A minibinder for the bacterial UPF0145 protein C8N24_6173

The target, UPF0145 protein C8N24_6173, has the sequence: MTHDVELPITTALELPGYVVRENLGVTFGLVVRSMGFNRNFVAGWKSLRQGEVTEFTDLLEDARRHAVDRLVANAKLLGATGIVAMRFDSSEMGNQLTEVVAYGTAVVVERADA

The starting binder, 63 residues long, has the sequence: QEIELDISMTDASPKMKKLVTELLREFVSSGLISIEGAKKSAKASDFEEFLKRFRKAIKEVLQ

Predicted complex (target, then binder):
Amino acid sequence: MTHDVELPITTALELPGYVVRENLGVTFGLVVRSMGFNRNFVAGWKSLRQGEVTEFTDLLEDARRHAVDRLVANAKLLGATGIVAMRFDSSEMGNQLTEVVAYGTAVVVERADA
Amino acid sequence: QEIELDISMTDASPKMKKLVTELLREFVSSGLISIEGAKKSAKASDFEEFLKRFRKAIKEVLQ
Repeated sequence: MTHDVELPITTALELPGYVVRENLGVTFGLVVRSMGFNRNFVAGWKSLRQGEVTEFTDLLEDARRHAVDRLVANAKLLGATGIVAMRFDSSEMGNQLTEVVAYGTAVVVERADA
Repeated sequence: QEIELDISMTDASPKMKKLVTELLREFVSSGLISIEGAKKSAKASDFEEFLKRFRKAIKEVLQ
């Protein structure tokens, strides 16, 4: 198993120690979960397509972690080596559903002193 | 039934527009948003407006 390329993420507009070579536009990860039953309805498009049921987690922290994982995966699909201006956002969707998104700007970066 | 969606977000790359299209199609097929809600979301000019419309579309179905 080869190691993955490190993908630095920041909520700031720049990554300390790096310079931005290219702006690849928005990237995001999105999770929809149910609060009231044995099932999360995970609304990453891949999870719905597969027909699998992701184990329910009752913690908002877990939903945020999943959203970040999807954010990173999508950034890598764009060819990003970093993410800047990362934000979390969430919204109640009505009866026991919560939508959590992590999003930011996918960028290609290099270390500043390389 | 596969709907045609043209993603208007100016801050999205072509690859990200494809991902957003697939997301909207999956939500329509799952009954989580209407076709009209998906079309309105696709017309959003940037990601933040997309999120606003997308969430509104979900809420409209759940009400």

The site is mostly a surface of strands. Target residues V26, F28, L30, V32, M93, V101 and Y103 make it largely hydrophobic, D89 and E99 add an acidic patch, and a helix contributes N74, L77 and L78. The binder lays M16, V20 and L23 of helix 1 against target F28, while helix 3 supplies a row of nonpolar side chains and sends R55 to the acidic patch. Every structure and every change in binding here comes from prediction rather than measurement.

Each step makes a substitution in the incumbent, the best binder so far. The first is I to T at position 7, and the predicted result is, in a word, worse. Neither side chain keeps in contact with the target from this loop position. Binder E48, however, loses its salt bridge to target R87 and its packing against Y103, which suggests an indirect effect.

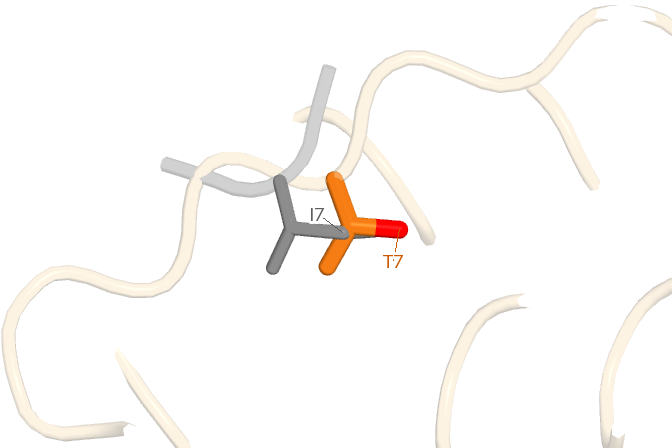
I to T at position 7, with the old side chain gray and the new one orange; target residues, blue in close-ups, are too distant to appear here. Here and below, any dashes link polar atoms that lie close in one sampled model; the discussion ignores those that don't recur across predictions.

Substituting K to E at position 15 should make binding much weaker. From helix 1, the lysine rests against target L78 and hydrogen-bonds to the backbone of L77. Glutamate cannot donate such a bond, which may be part of why the variant cannot be placed reliably on the target.

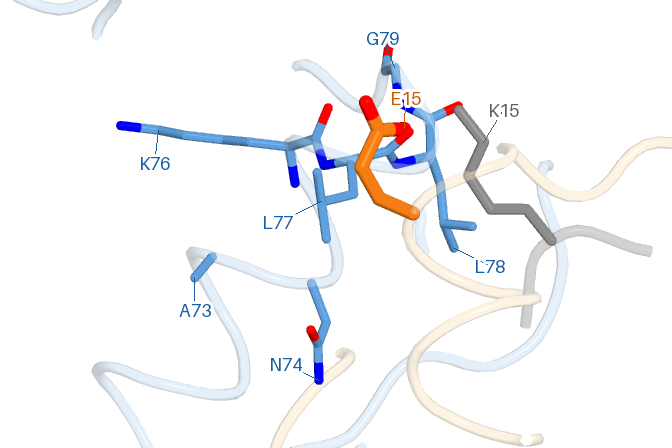
K to E at position 15, overlaid on the incumbent's pose, near target N74, L77 and L78.

I to V at position 58 is thought to leave the binder far less able to bind. The isoleucine, in helix 3, meets target M93, whereas the variant has no dependable bound arrangement. Valine is only one carbon smaller, and that contact hardly explains so large an effect.

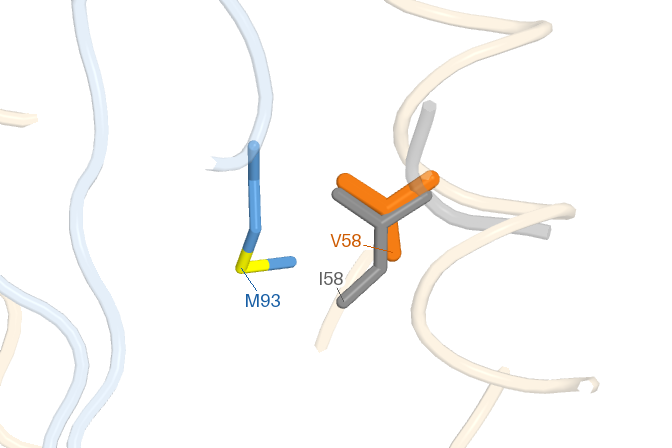
I to V at position 58, beside target M93.

E to Y at position 26, set against the incumbent, is predicted to be weaker. The glutamate in helix 1 lies against target W45. An aromatic ring might seem a natural partner for tryptophan, but the tyrosine gives up that contact and only grazes target G44.

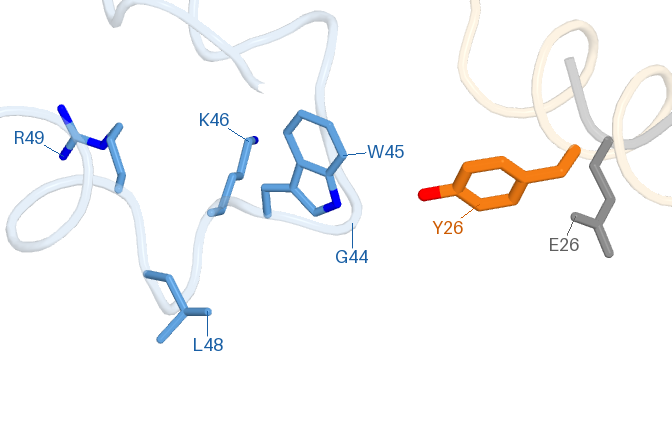
E to Y at position 26, with target G44, W45 and R49.

Versus the incumbent, the variant with E to Q at position 26 is probably the stronger binder, according to the prediction. Glutamine also leaves target W45 and finds no lasting partner, so contacts do not explain the gain. Nor does removal of the charge alone, since tyrosine is neutral too. This variant becomes the incumbent.

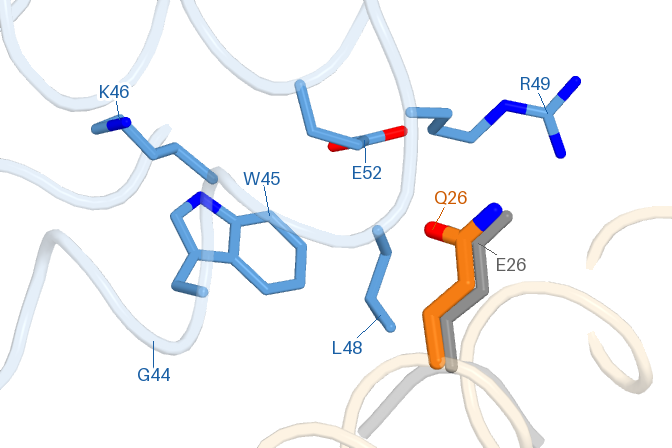
E to Q at position 26, with target W45, R49 and E52.

Should the binder carry L to V at position 19, its affinity is expected to fall sharply. The leucine in helix 1 only brushes target N74, yet with valine the binder's placement becomes uncertain. So marginal a contact gives little reason for the loss.

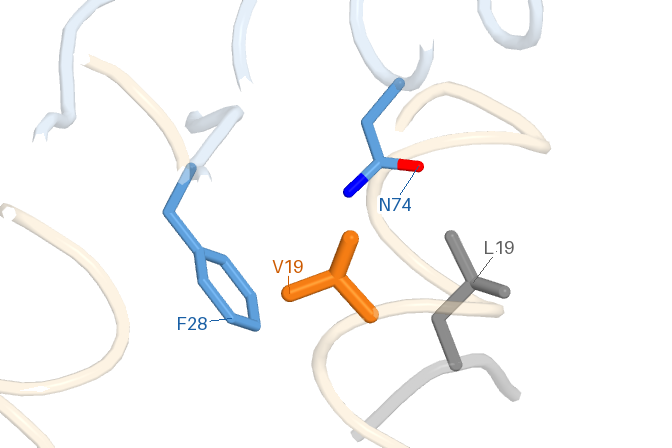
L to V at position 19, overlaid on the incumbent's pose, near target F28 and N74.

For L to Y at position 51, the one-word prediction is worse. The leucine in helix 3 sits on target V101. Tyrosine keeps that contact, reaches target L30 and E99, and hydrogen-bonds to the latter, while binder R55 loses touch with target S90. The added contacts may not repay the cost of fitting a bulky, polar-tipped ring beside the acidic patch.

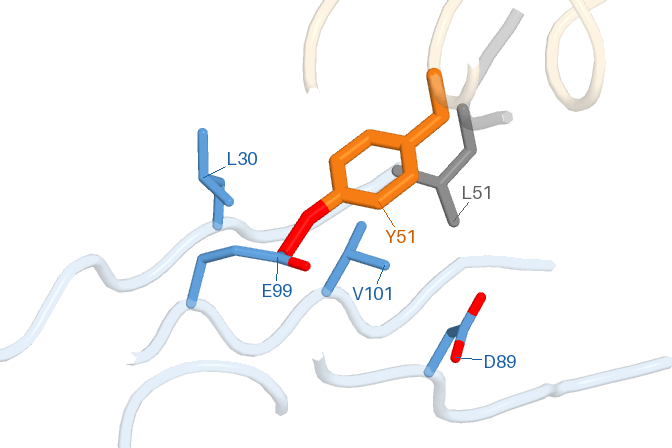
L to Y at position 51, among target L30, D89, E99 and V101.

Introducing F to K at position 27 should make binding much tighter. In the incumbent this helix 1 phenylalanine merely skims target V32, and the lysine has no regular partner. Elsewhere, binder L19 gains packing against target L77, while binder E48 loses it against Y103. A charged side chain plausibly suits this position better than an underused hydrophobic ring. K27 is carried forward with Q26.

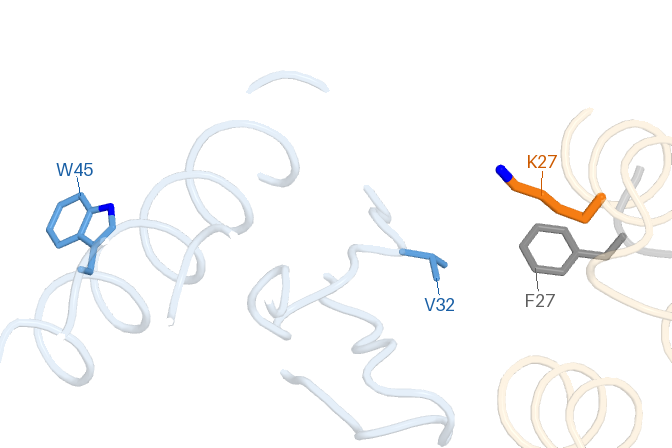
F to K at position 27, near target V32 and W45.

On this new incumbent, K to E at position 15 is predicted to leave the binder less able to bind. Both side chains lean on target L78, so no lost contact accounts for the result. The penalty is milder than before, but its recurrence suggests that negative charge is poorly suited here.

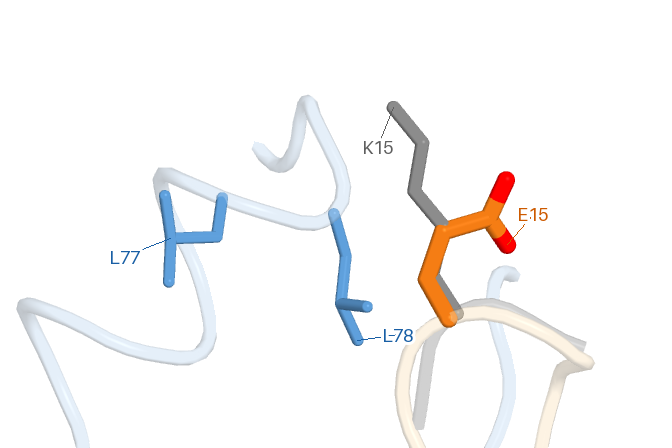
K to E at position 15, beside target L77 and L78.

S to P at position 13, compared with the incumbent, is computed to be far weaker. The loop serine lightly touches target L24 and L78. Proline settles against L78, but binder M16 loses its own contact with that residue. The rigid ring may disturb how the loop leads into helix 1.

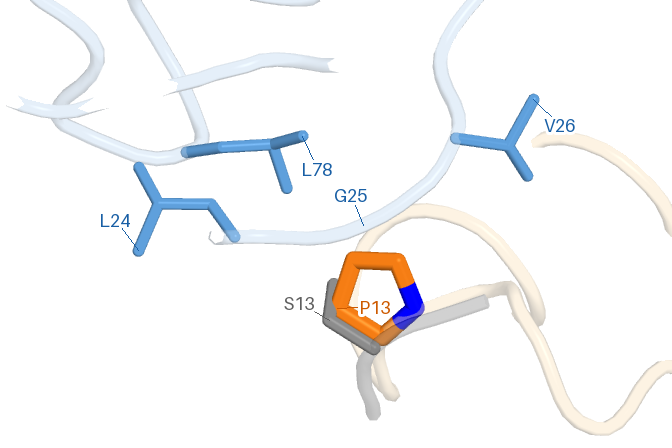
S to P at position 13, with target L24, G25, V26 and L78.

Next to the incumbent, the variant with I to T at position 58 is expected to be the weaker binder. Threonine still meets target M93, and binder R55 gains a hydrogen bond to the backbone of target D89. The likely cost is a polar hydroxyl where methionine favors a hydrocarbon neighbor.

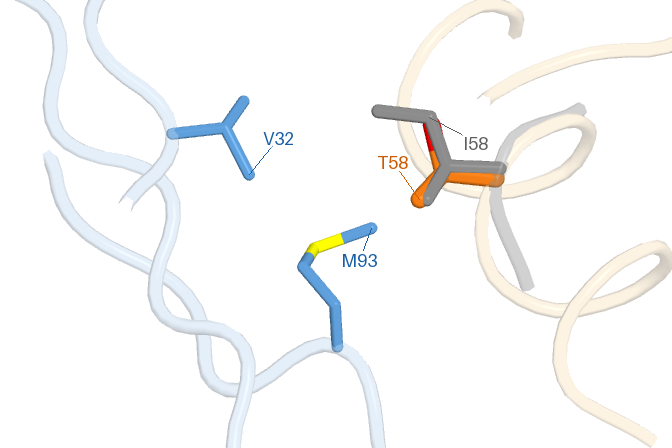
I to T at position 58, near target V32 and M93.

If the binder carries K to R at position 59, its predicted affinity holds about steady. Arginine preserves this helix 3 position's contact with target M93 and adds hydrogen bonds to S91 and the backbone of E92. Such bonds may do little more than replace those made with water. The incumbent keeps its lysine.

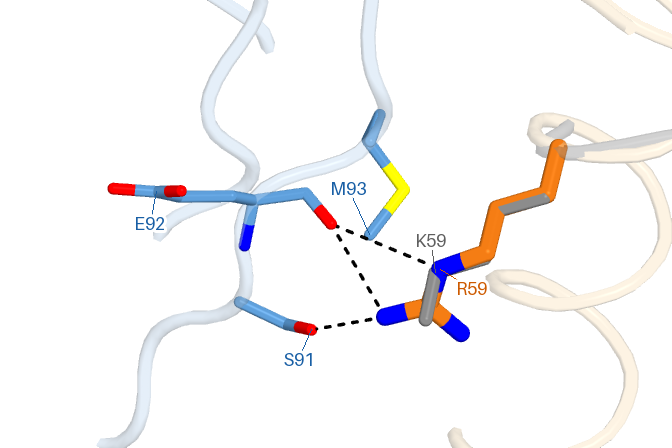
K to R at position 59, with target S91, E92 and M93.

L to Y at position 51, now alongside K27, has a prediction easily summed up: much worse. Tyrosine again retains target V101 and hydrogen-bonds to E99, this time also pressing on D89. Meanwhile binder M16, L19 and R55 lose their packing against target L78, L77 and E99, respectively. Accommodating the ring appears to unsettle both helices at the interface.

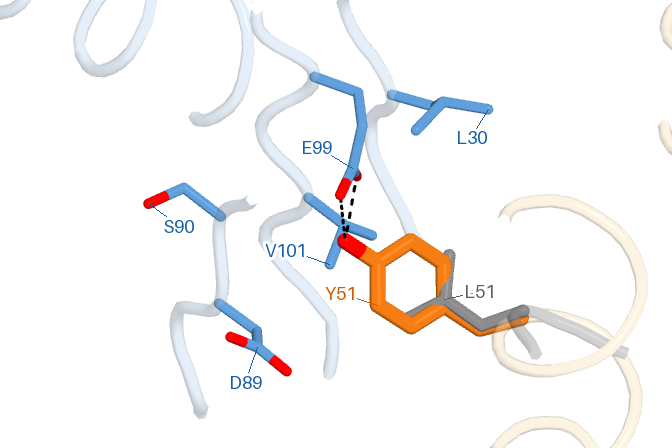
L to Y at position 51, with target D89, S90, E99 and V101.

Giving the binder E to V at position 48 should weaken binding greatly. The glutamate now makes only glancing contact with target Y103, yet the variant finds no convincing position on the target. Valine's branched side chain is less favorable in helices, so the damage may be to helix 3 itself.

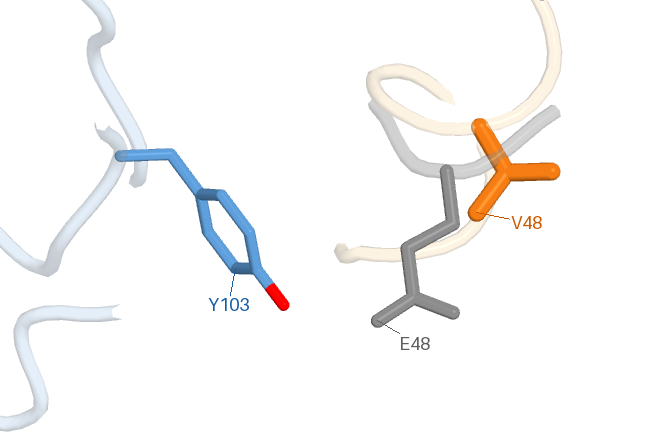
E to V at position 48, beside target Y103.

L to M at position 51 is modelled as leaving the binder about as able to bind as before. Flexible, nonpolar methionine maintains the contact with target V101. Changes elsewhere may cancel out: binder F50 gains target F28, for example, while binder M16 loses target V26. Leucine stays.

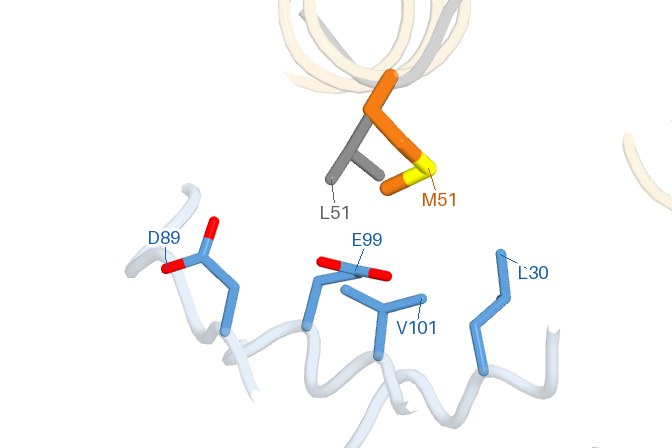
L to M at position 51, among target L30, D89, E99 and V101.

L to V at position 19, weighed against the present incumbent, is predicted to be stronger. Leucine here lies against target N74 and L77, whereas valine engages F28 and binder M16 picks up N74. The same substitution fares badly before K27 is present, so its value seems to depend on how the rest of helix 1 is seated. V19 joins the incumbent.

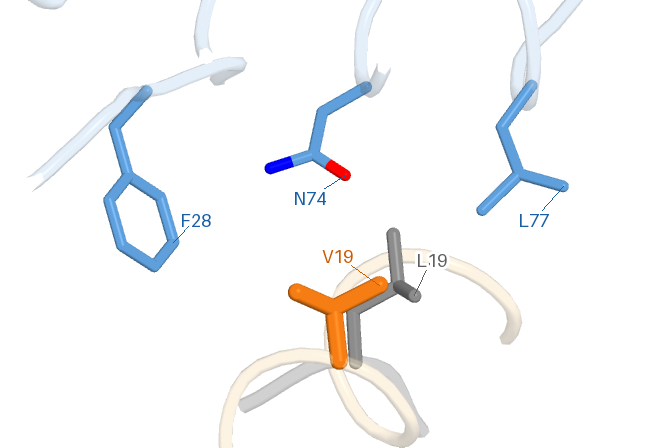
L to V at position 19, with target F28, N74 and L77.

Relative to this incumbent, I to V at position 58 is expected to give an equally good binder. Either side chain reaches target M93, and binder L51 gains contact with target Y103. The interface now seems to tolerate a trimming that is very costly in the starting design. With nothing gained, isoleucine remains.

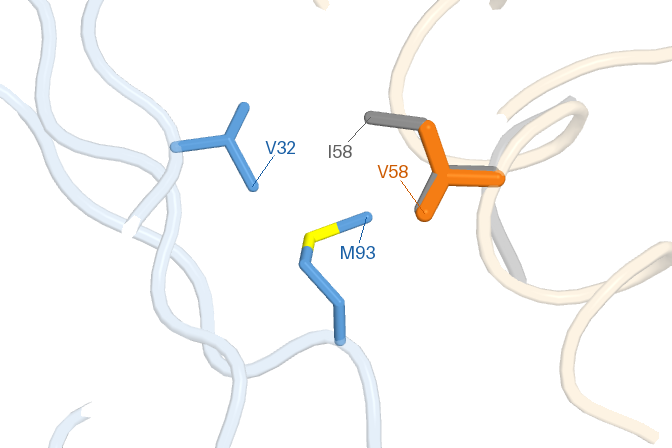
I to V at position 58, near target V32 and M93.

Should the binder take R to E at position 55, its computed affinity drops steeply. The arginine forms salt bridges with target D89 and E99 and lies along S91 and M93. Glutamate would face those acids with a like charge, a probable reason why no trustworthy complex emerges.

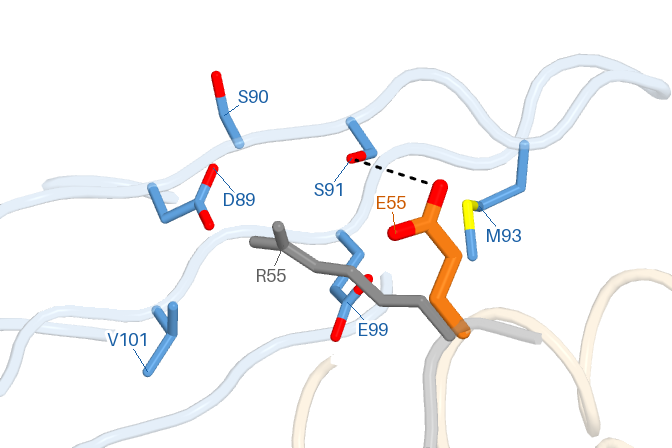
R to E at position 55, with target D89, S91, M93 and E99.

For R to Y at position 55, the prediction in brief is far worse. Tyrosine fits against target D89, S91, M93 and E99, much the same surface that arginine covers, but forms no salt bridges. Taken with the glutamate result, this implies that filling the space is insufficient without positive charge.

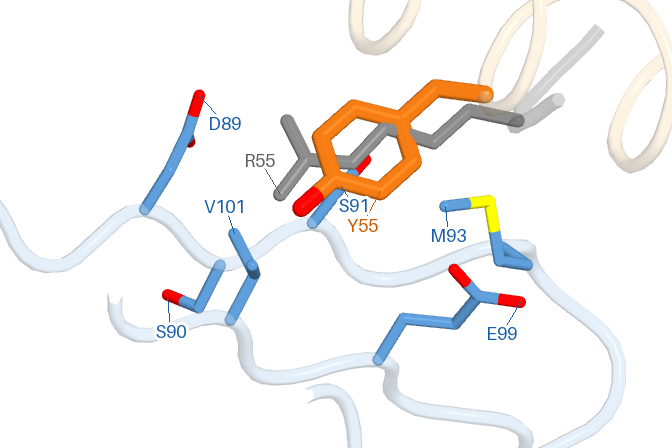
R to Y at position 55, with target D89, S91, M93 and E99.

The best design overall combines L to V at position 19, E to Q at position 26 and F to K at position 27. Its interface is modelled with confidence, and it is predicted to bind far better than the starting binder.

Its sequence is: QEIELDISMTDASPKMKKVVTELLRQKVSSGLISIEGAKKSAKASDFEEFLKRFRKAIKEVLQ

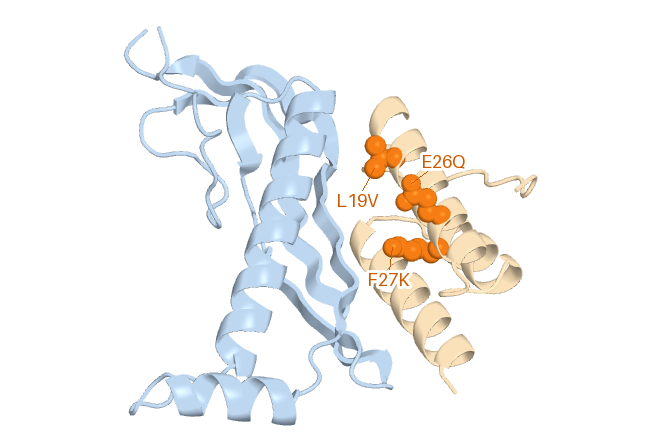
The whole final complex, with the target pale blue, the binder pale orange and the side chains that differ from the start as orange spheres.

For this target, the predictions favor a hydrophobic binding face with a well-placed positive charge. Binder D11 pairs backbone to backbone with target V26, and binder M16, V19, V20 and L23 gather around target F28. Along helix 3, F47, L51, F54, I58 and L62 cover the nonpolar strand surface, while R55 answers target D89 and E99. Position 51 does best with leucine or methionine, and position 58 with isoleucine, although valine can serve there in some backgrounds. The benefit of valine at position 19 likewise depends on context. Away from direct contact, glutamine is favored at position 26 and lysine at position 27.

The predictions argue against giving up the charge of R55, and against threonine at position 7 or 58, proline at 13, glutamate at 15, tyrosine at 26 or 51, and valine at 48. They favor preserving the existing packing and salt bridges over adding hydrogen bonds around them.